User: How can a small helical protein grip an exposed β-sheet where aromatic and aliphatic side chains lie among charged ones? The target is large ribosomal subunit protein bL17 from unclassified Elusimicrobiota, and the binder has 65 residues.

Target sequence: MIKSHHRKKLSRTSSHRRALLKNLAESLFLHEKIETTLSKAKELVSYSDRIITAARPNDVNARRAVSRHIQNEQIRKKIFDVLVPRYQERKGGYTKVYKTGFRRGDQAETALVKLVS

Starting binder: GVEEVYREVRRFGGYSPELVRLLREAEDDEEAVEAYRELLRQTSDPEEVIEVFRIILRRHRARRQ

The predicted pose of the binder on its target:
């Protein structure tokens, strides 16, 4: 078997998390800030930075690459028309994360993720 | 402590009544004071500090109830 059991398992376990990350990223790009758990915030930072980096060339390949992650046309338009020009002089680090406290119940640490202005 | 918190207000330009008010609300809450100090390590923009610290205090109050 060319692919190991672990690779197939990682692919399955990440599918739900990827759907969650897509939704968080769309909200972040639309509202430019979002409150979530610190764990999800760390994942969102990596994911959103990857999307903006992929968008930077602003060519057909970049638009195709971003469309695999962001299905909402309005949000894709914002990425290319607003966010890419905003970050022309910045190489990575398009978000800031602030710890904001703890959630009731399971006491999960919470965070605010903001796009750099 | 409290003295450290008021010193930080003066360092930030000391003329923001909103920041002073927020810090007075937090002064007896060691977790809130520590969260404020951590916030200052991440940003020096006074408007951002006020915005984020409001959110921090809101969550601290909700948890304490």
């Amino acid at each position: 078997m060319i692919k190991s059991h672990h690779r197939k398992k990682l692919s399955r376990t990440s599918s739900h998390r990827r759907a969650l990350l897509k939704n968080l990223a769309e909200s972040l790009f639309l509202h430019e800030k979002i409150e979530t758990t610190l764990s999800k915030a760390k994942e969102l930072v990596s994911y959103s930075d990857r999307i903006i980096t992929a968008a930077r060339p602003n060519d057909v390949n970049a638009r195709r690459a971003v469309s695999r992650h962001i299905q909402n046309e309005q949000i894709r338009k914002k990425i290319f028309d607003v966010l890419v020009p905003r970050y022309q002089e910045r190489k990575g680090g398009y978000t800031k994360v602030y710890k904001t406290g703890f959630r009731r119940g399971d006491q999960a640490e919470t965070a605010l993720v903001k796009l750099v202005s | 402590g409290v003295e450290e918190v008021y010193r930080e207000v003066r360092r930030f330009g000391g003329y923001s009544p909103e920041l002073v008010r927020l810090l007075r609300e937090a002064e007896d809450d060691e977790e809130a004071v520590e969260a404020y100090r951590e916030l200052l390590r991440q940003t020096s923009d006074p408007e951002e500090v006020i915005e984020v610290f409001r959110i921090i205090l809101r969550r601290h109050r909700a948890r304490r109830q």

Model: It has to cover nonpolar surface while leaving nearby charges paired or in water. Initially, binder helices 3 and 4 lie across the target's Tyr98, Thr100, Phe102 and Leu112. Binder Glu48 and Glu51 pair with target lysines, and binder Arg58 and Arg59 with target Glu35. Every structure and binding outcome here is computed rather than measured.

User: What does L39A in helix 3 do?

Model: It is predicted to boost binding, and this becomes the working design. Binder Leu39 rests against target Tyr98, whereas alanine makes no lasting contact. Binder Thr43 now meets that ring, and binder Gln42 moves its hydrogen bond from the target backbone at Val97 to Lys99. The smaller side chain may let the helix settle differently.

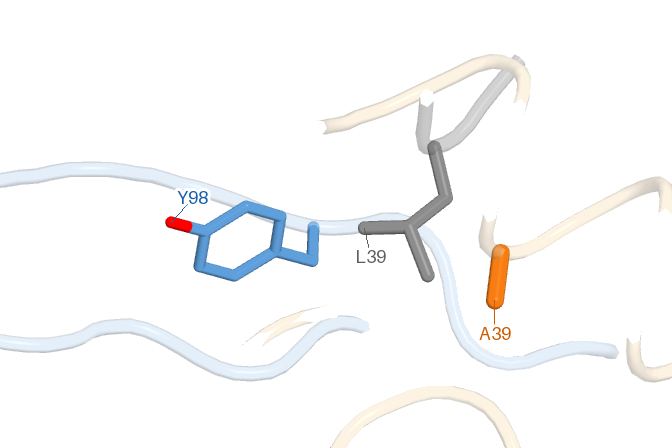
L39A beside target Tyr98, with the old side chain gray, the new one orange and target residues blue. These views use one predicted model apiece and draw its polar contacts as dashes; the description keeps to bonds found in a majority of the models.

User: And L22P in helix 2 with V52I in helix 4?

Model: Predicted affinity decreases sharply. Binder Leu22 makes no steady target contact, while Val52 touches target Tyr98; the variant cannot be placed reliably. Proline may break helix 2, or isoleucine may crowd the ring, but the effects cannot be separated.

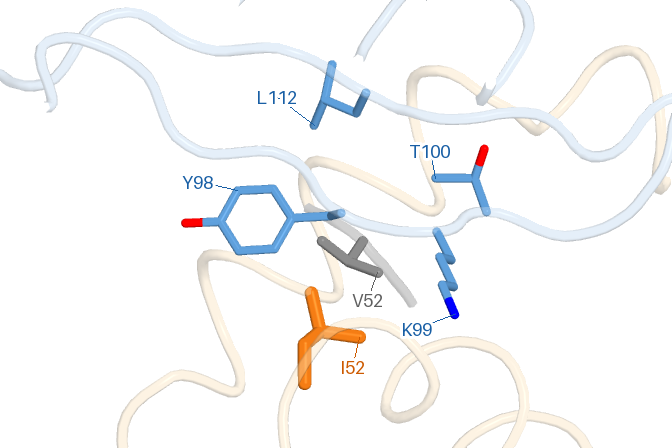
V52I overlaid on the earlier pose, with target Tyr98, Lys99, Thr100 and Leu112.

User: What about Q42E, E48Y, V52F and R63W together?

Model: They are predicted to diminish binding greatly, and no dependable bound arrangement emerges. Binder Gln42, Glu48 and Val52 all surround target Tyr98, and binder Arg63 lies against target Phe102. Larger rings may not fit, and tyrosine cannot replace Glu48's salt bridge to target Lys96.

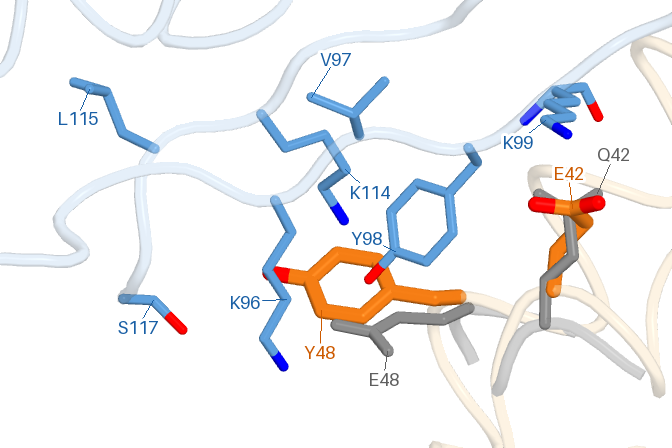
E48Y and Q42E overlaid on the earlier pose, near target Lys96, Val97, Tyr98, Lys99 and Lys114.

User: How does the loop substitution G13A fare?

Model: Predicted affinity is essentially unchanged. Neither glycine nor alanine engages the target from here, and the working design keeps Gly13.

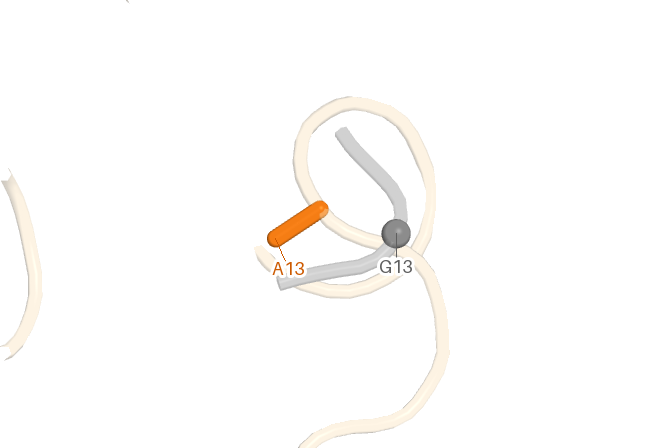
G13A, with no target residue close enough to draw.

User: What happens with A35R in helix 3?

Model: Predicted affinity increases greatly, so the substitution is kept. Binder Ala35 has no steady partner, but arginine reaches along target Lys99 and Thr100 and forms a salt bridge with target Glu109. Its reach and charge plausibly help, as may accompanying shifts: binder Ala39 meets target Tyr98, binder Arg59 meets target Thr100, and Gln42's hydrogen bond returns to target Val97.

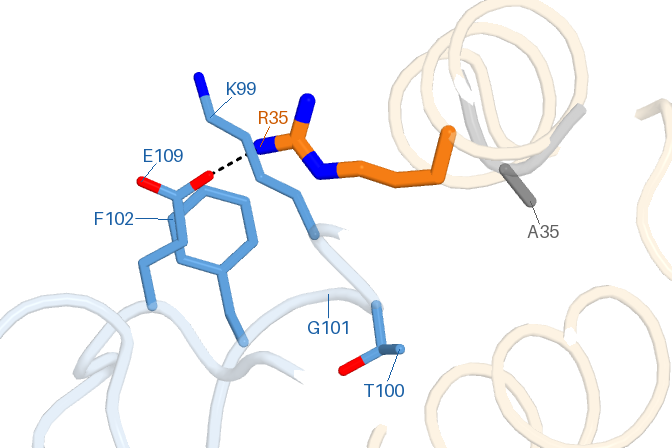
A35R with the old binder overlaid on the new pose, near target Lys99, Thr100 and Glu109.

User: And I56H in helix 4?

Model: This is predicted to diminish binding severely. Binder Ile56 sits against target Thr100, and with histidine the binder's placement becomes uncertain. A flat, polar ring probably suits this spot less than a branched hydrocarbon does.

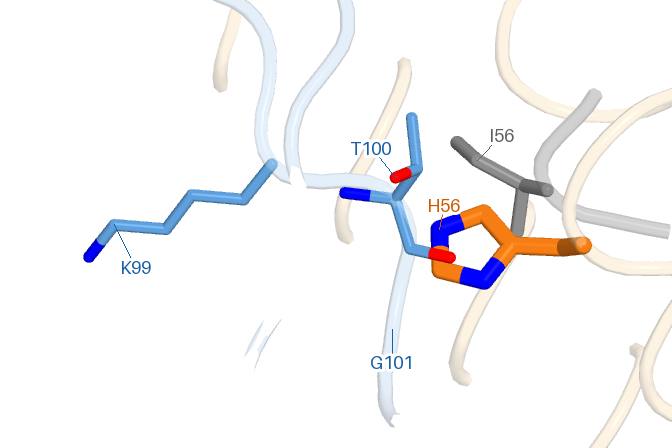
I56H near target Lys99, Thr100 and Gly101.

User: What does R35G do?

Model: Predicted affinity decreases, so binder Arg35 stays. Glycine gives up the contacts with target Lys99, Thr100 and Glu109, and binder Ala39 and Glu48 stop packing against target Tyr98. Its flexibility may also weaken helix 3.

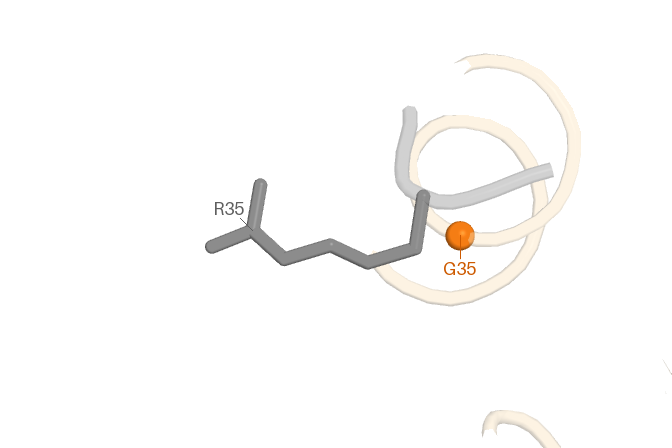
R35G with the old binder overlaid on the new pose and no target residue close enough to draw.

User: What about E48N in helix 4?

Model: There is a large decrease in predicted affinity. Binder Glu48 forms salt bridges with target Lys96 and Lys114 and a hydrogen bond with target Tyr98. The shorter, neutral asparagine hydrogen-bonds to Tyr98 and Lys114 but loses the salt bridges, and binder Arg35 loses its contacts too. This suggests that hydrogen bonding alone cannot replace a negative charge between these lysines.

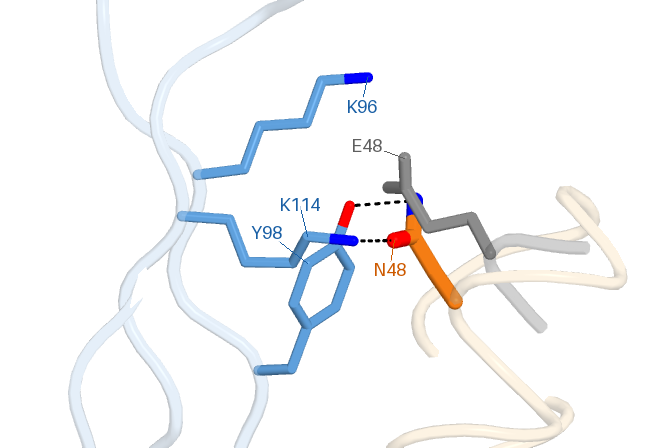
E48N with target Lys96, Tyr98 and Lys114.

User: And Q42D in helix 3?

Model: It is predicted to diminish binding. Binder Gln42 hydrogen-bonds to the backbone of target Val97. Aspartate still touches target Tyr98, but trades that bond for one from its own backbone to target Lys96. Glutamine's longer amide, which can both donate and accept hydrogen bonds, seems better matched to the strand.

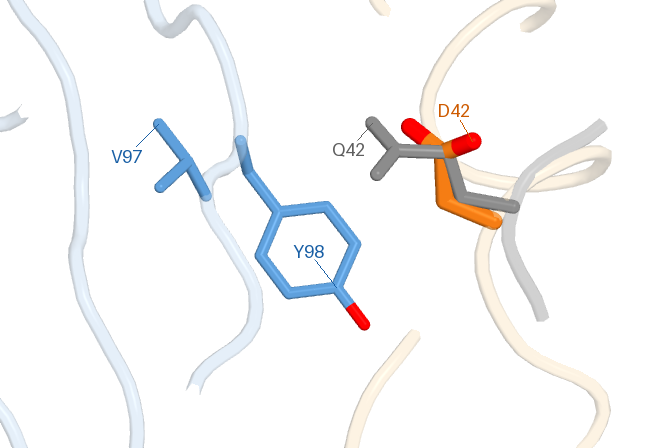
Q42D with target Val97 and Tyr98.

User: How do I55V and A62E, both in helix 4, fare?

Model: Predicted affinity increases, and both enter the working design. Binder Val55 keeps isoleucine's contacts with target Glu35 and Thr100 but not Leu112. Binder residue 62 only grazes target Arg104 before and after, and binder Glu48 loses its salt bridge to target Lys114. These contacts do not explain the gain, and neither substitution can be credited alone.

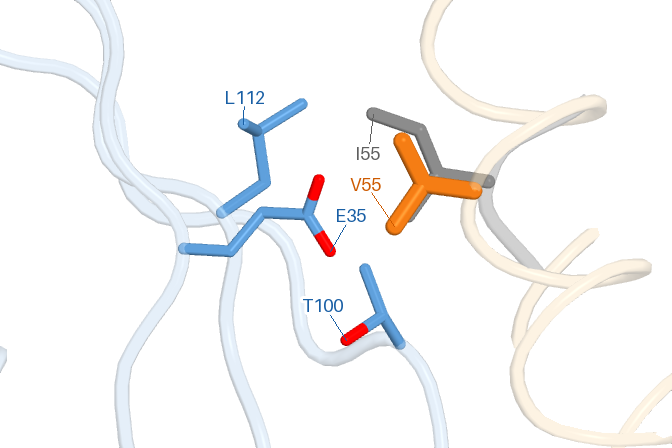
I55V with target Glu35, Thr100 and Leu112.

User: What follows from V55A?

Model: Predicted affinity decreases steeply. Binder Val55 presses against target Glu35 and Thr100, while alanine merely brushes them and Leu112. A lone methyl group is probably too small to fill the space between helix and sheet.

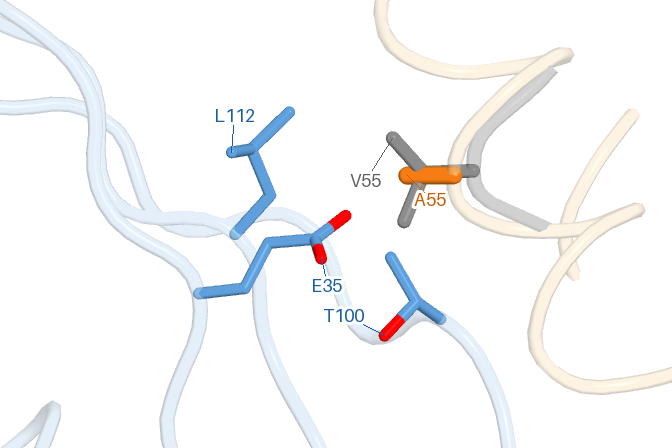
V55A with target Glu35, Thr100 and Leu112.

User: And R35H with V52L?

Model: The pair is predicted to diminish binding strongly. Histidine loses binder Arg35's contacts with target Lys99 and Glu109, while leucine, like valine, touches target Tyr98. Binder Glu31 also leaves target Phe102, and binder Ala39 leaves Tyr98. Either substitution could be displacing helix 3.

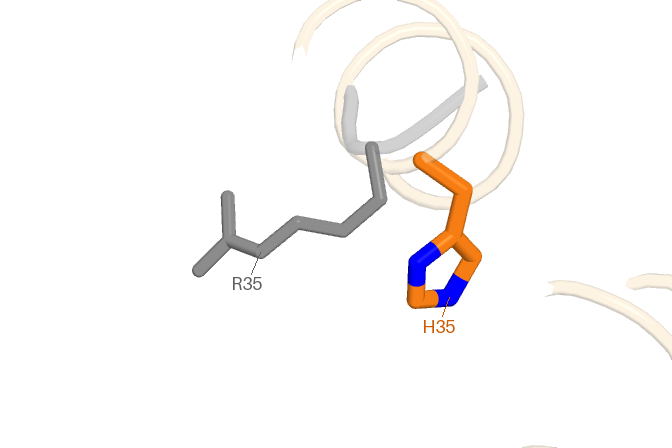
R35H with the old binder overlaid on the new pose and no target residue close enough to draw.

User: What about R35P with R58Y?

Model: Predicted affinity decreases greatly, with no trustworthy model of the complex. The substitutions remove the charges that pair binder Arg35 with target Glu109 and binder Arg58 with target Glu35. Proline may also distort helix 3.

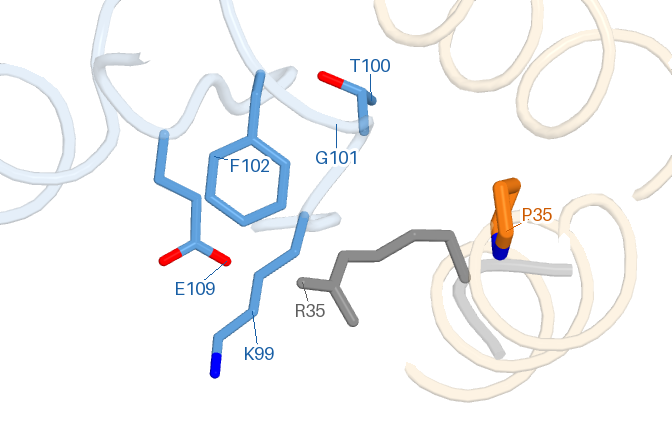
R35P overlaid on the earlier pose, near target Lys99, Thr100 and Glu109.

User: And R35K with E51R?

Model: These are predicted to diminish binding sharply, leaving the binder's position unresolved. Lysine retains the positive charge of binder Arg35, the partner of target Glu109. E51R, however, reverses a helix 4 charge that pairs with target Lys33 and Lys114. Repulsion there is plausible, though this design does not isolate it.

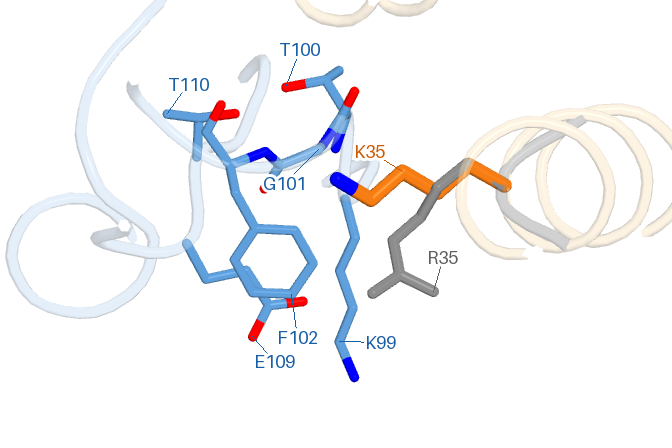
R35K overlaid on the earlier pose, near target Lys99, Thr100, Phe102 and Glu109.

User: What do V20I, E30A, R35N and Y36M do together?

Model: They are predicted to boost binding, and all are carried forward. Binder Asn35 still touches target Lys99 but lacks arginine's salt bridge to target Glu109, so that bridge appears dispensable here. Binder positions 20, in helix 2, and 30 and 36, in helix 3, make no steady target contact before or after. The contacts leave the gain unexplained; changes within the binder's own fold may contribute.

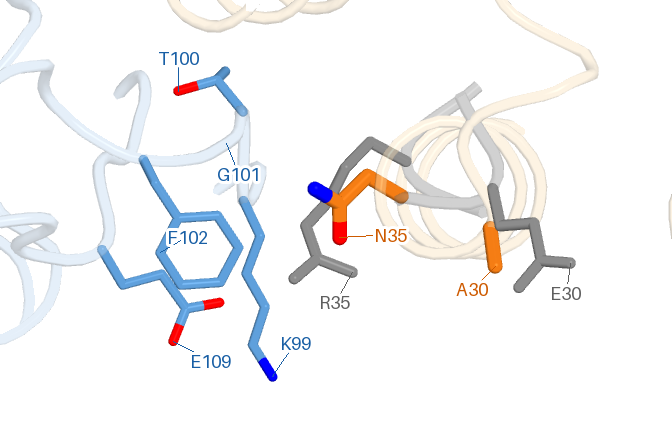
R35N and E30A near target Lys99, Thr100, Phe102 and Glu109.

User: And E31V, N35Q, T43M and E48I?

Model: Predicted affinity decreases markedly, and the new contacts cannot be established. In the working design, Glu31 touches target Phe102, Asn35 touches target Lys99, and the loop residue Thr43 touches target Tyr98. Isoleucine cannot make binder Glu48's salt bridge to target Lys96 or its hydrogen bond to Tyr98. A penalty for losing that charge would agree with E48N, but any of the four substitutions may contribute.

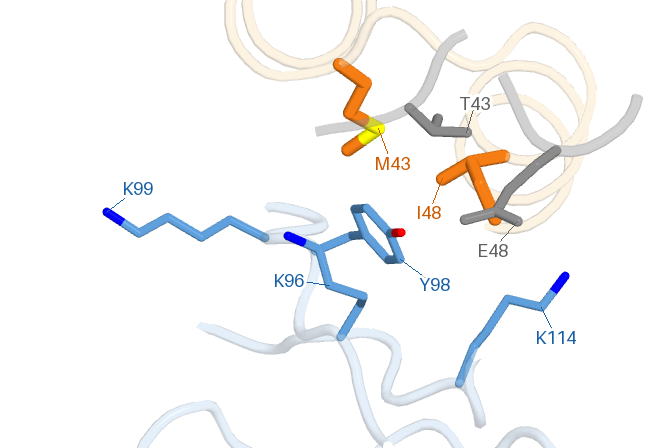
E48I and T43M with target Lys96, Tyr98, Lys99 and Lys114.

User: Which design is best overall?

Model: The working design carrying V20I, E30A, A35N, Y36M, L39A, I55V and A62E relative to the start. Its predicted affinity is far higher, and its interface is modelled with confidence.

Final binder: GVEEVYREVRRFGGYSPELIRLLREAEDDAEAVENMREALRQTSDPEEVIEVFRVILRRHRERRQ

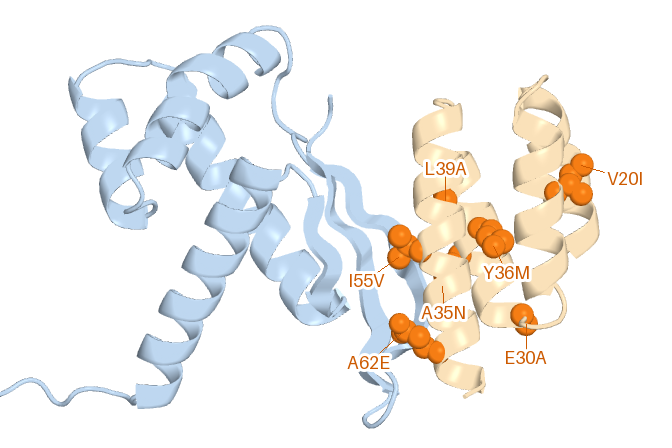
The final complex, with the target pale blue, the binder pale orange and side chains that differ from the start as orange spheres.

User: What does this target want from a binder?

Model: The predictions favor compact side chains over the sheet, bordered by complementary charges. Binder Ala39, Thr43 and Val52 surround target Tyr98, while the branched, nonpolar Val55 and Ile56 cover target Thr100. Size appears to matter locally: alanine is preferred to leucine at binder position 39, but seems too small at 55.

Around that center, the favored binder has glutamates at 48 and 51 facing target Lys96, Lys114 and Lys33, arginines at 58 and 59 facing target Glu35, and glutamine at 42 reaching the target backbone. Binder position 35 does well with a side chain that touches target Lys99, whether arginine or, alongside other substitutions, asparagine.

Single substitutions argue against asparagine at binder position 48, aspartate at 42, glycine at 35, alanine at 55 and histidine at 56. Less certainly, because they come in combinations, the predictions also disfavor helical prolines, side chains larger than valine at 52, and a positive charge at 51.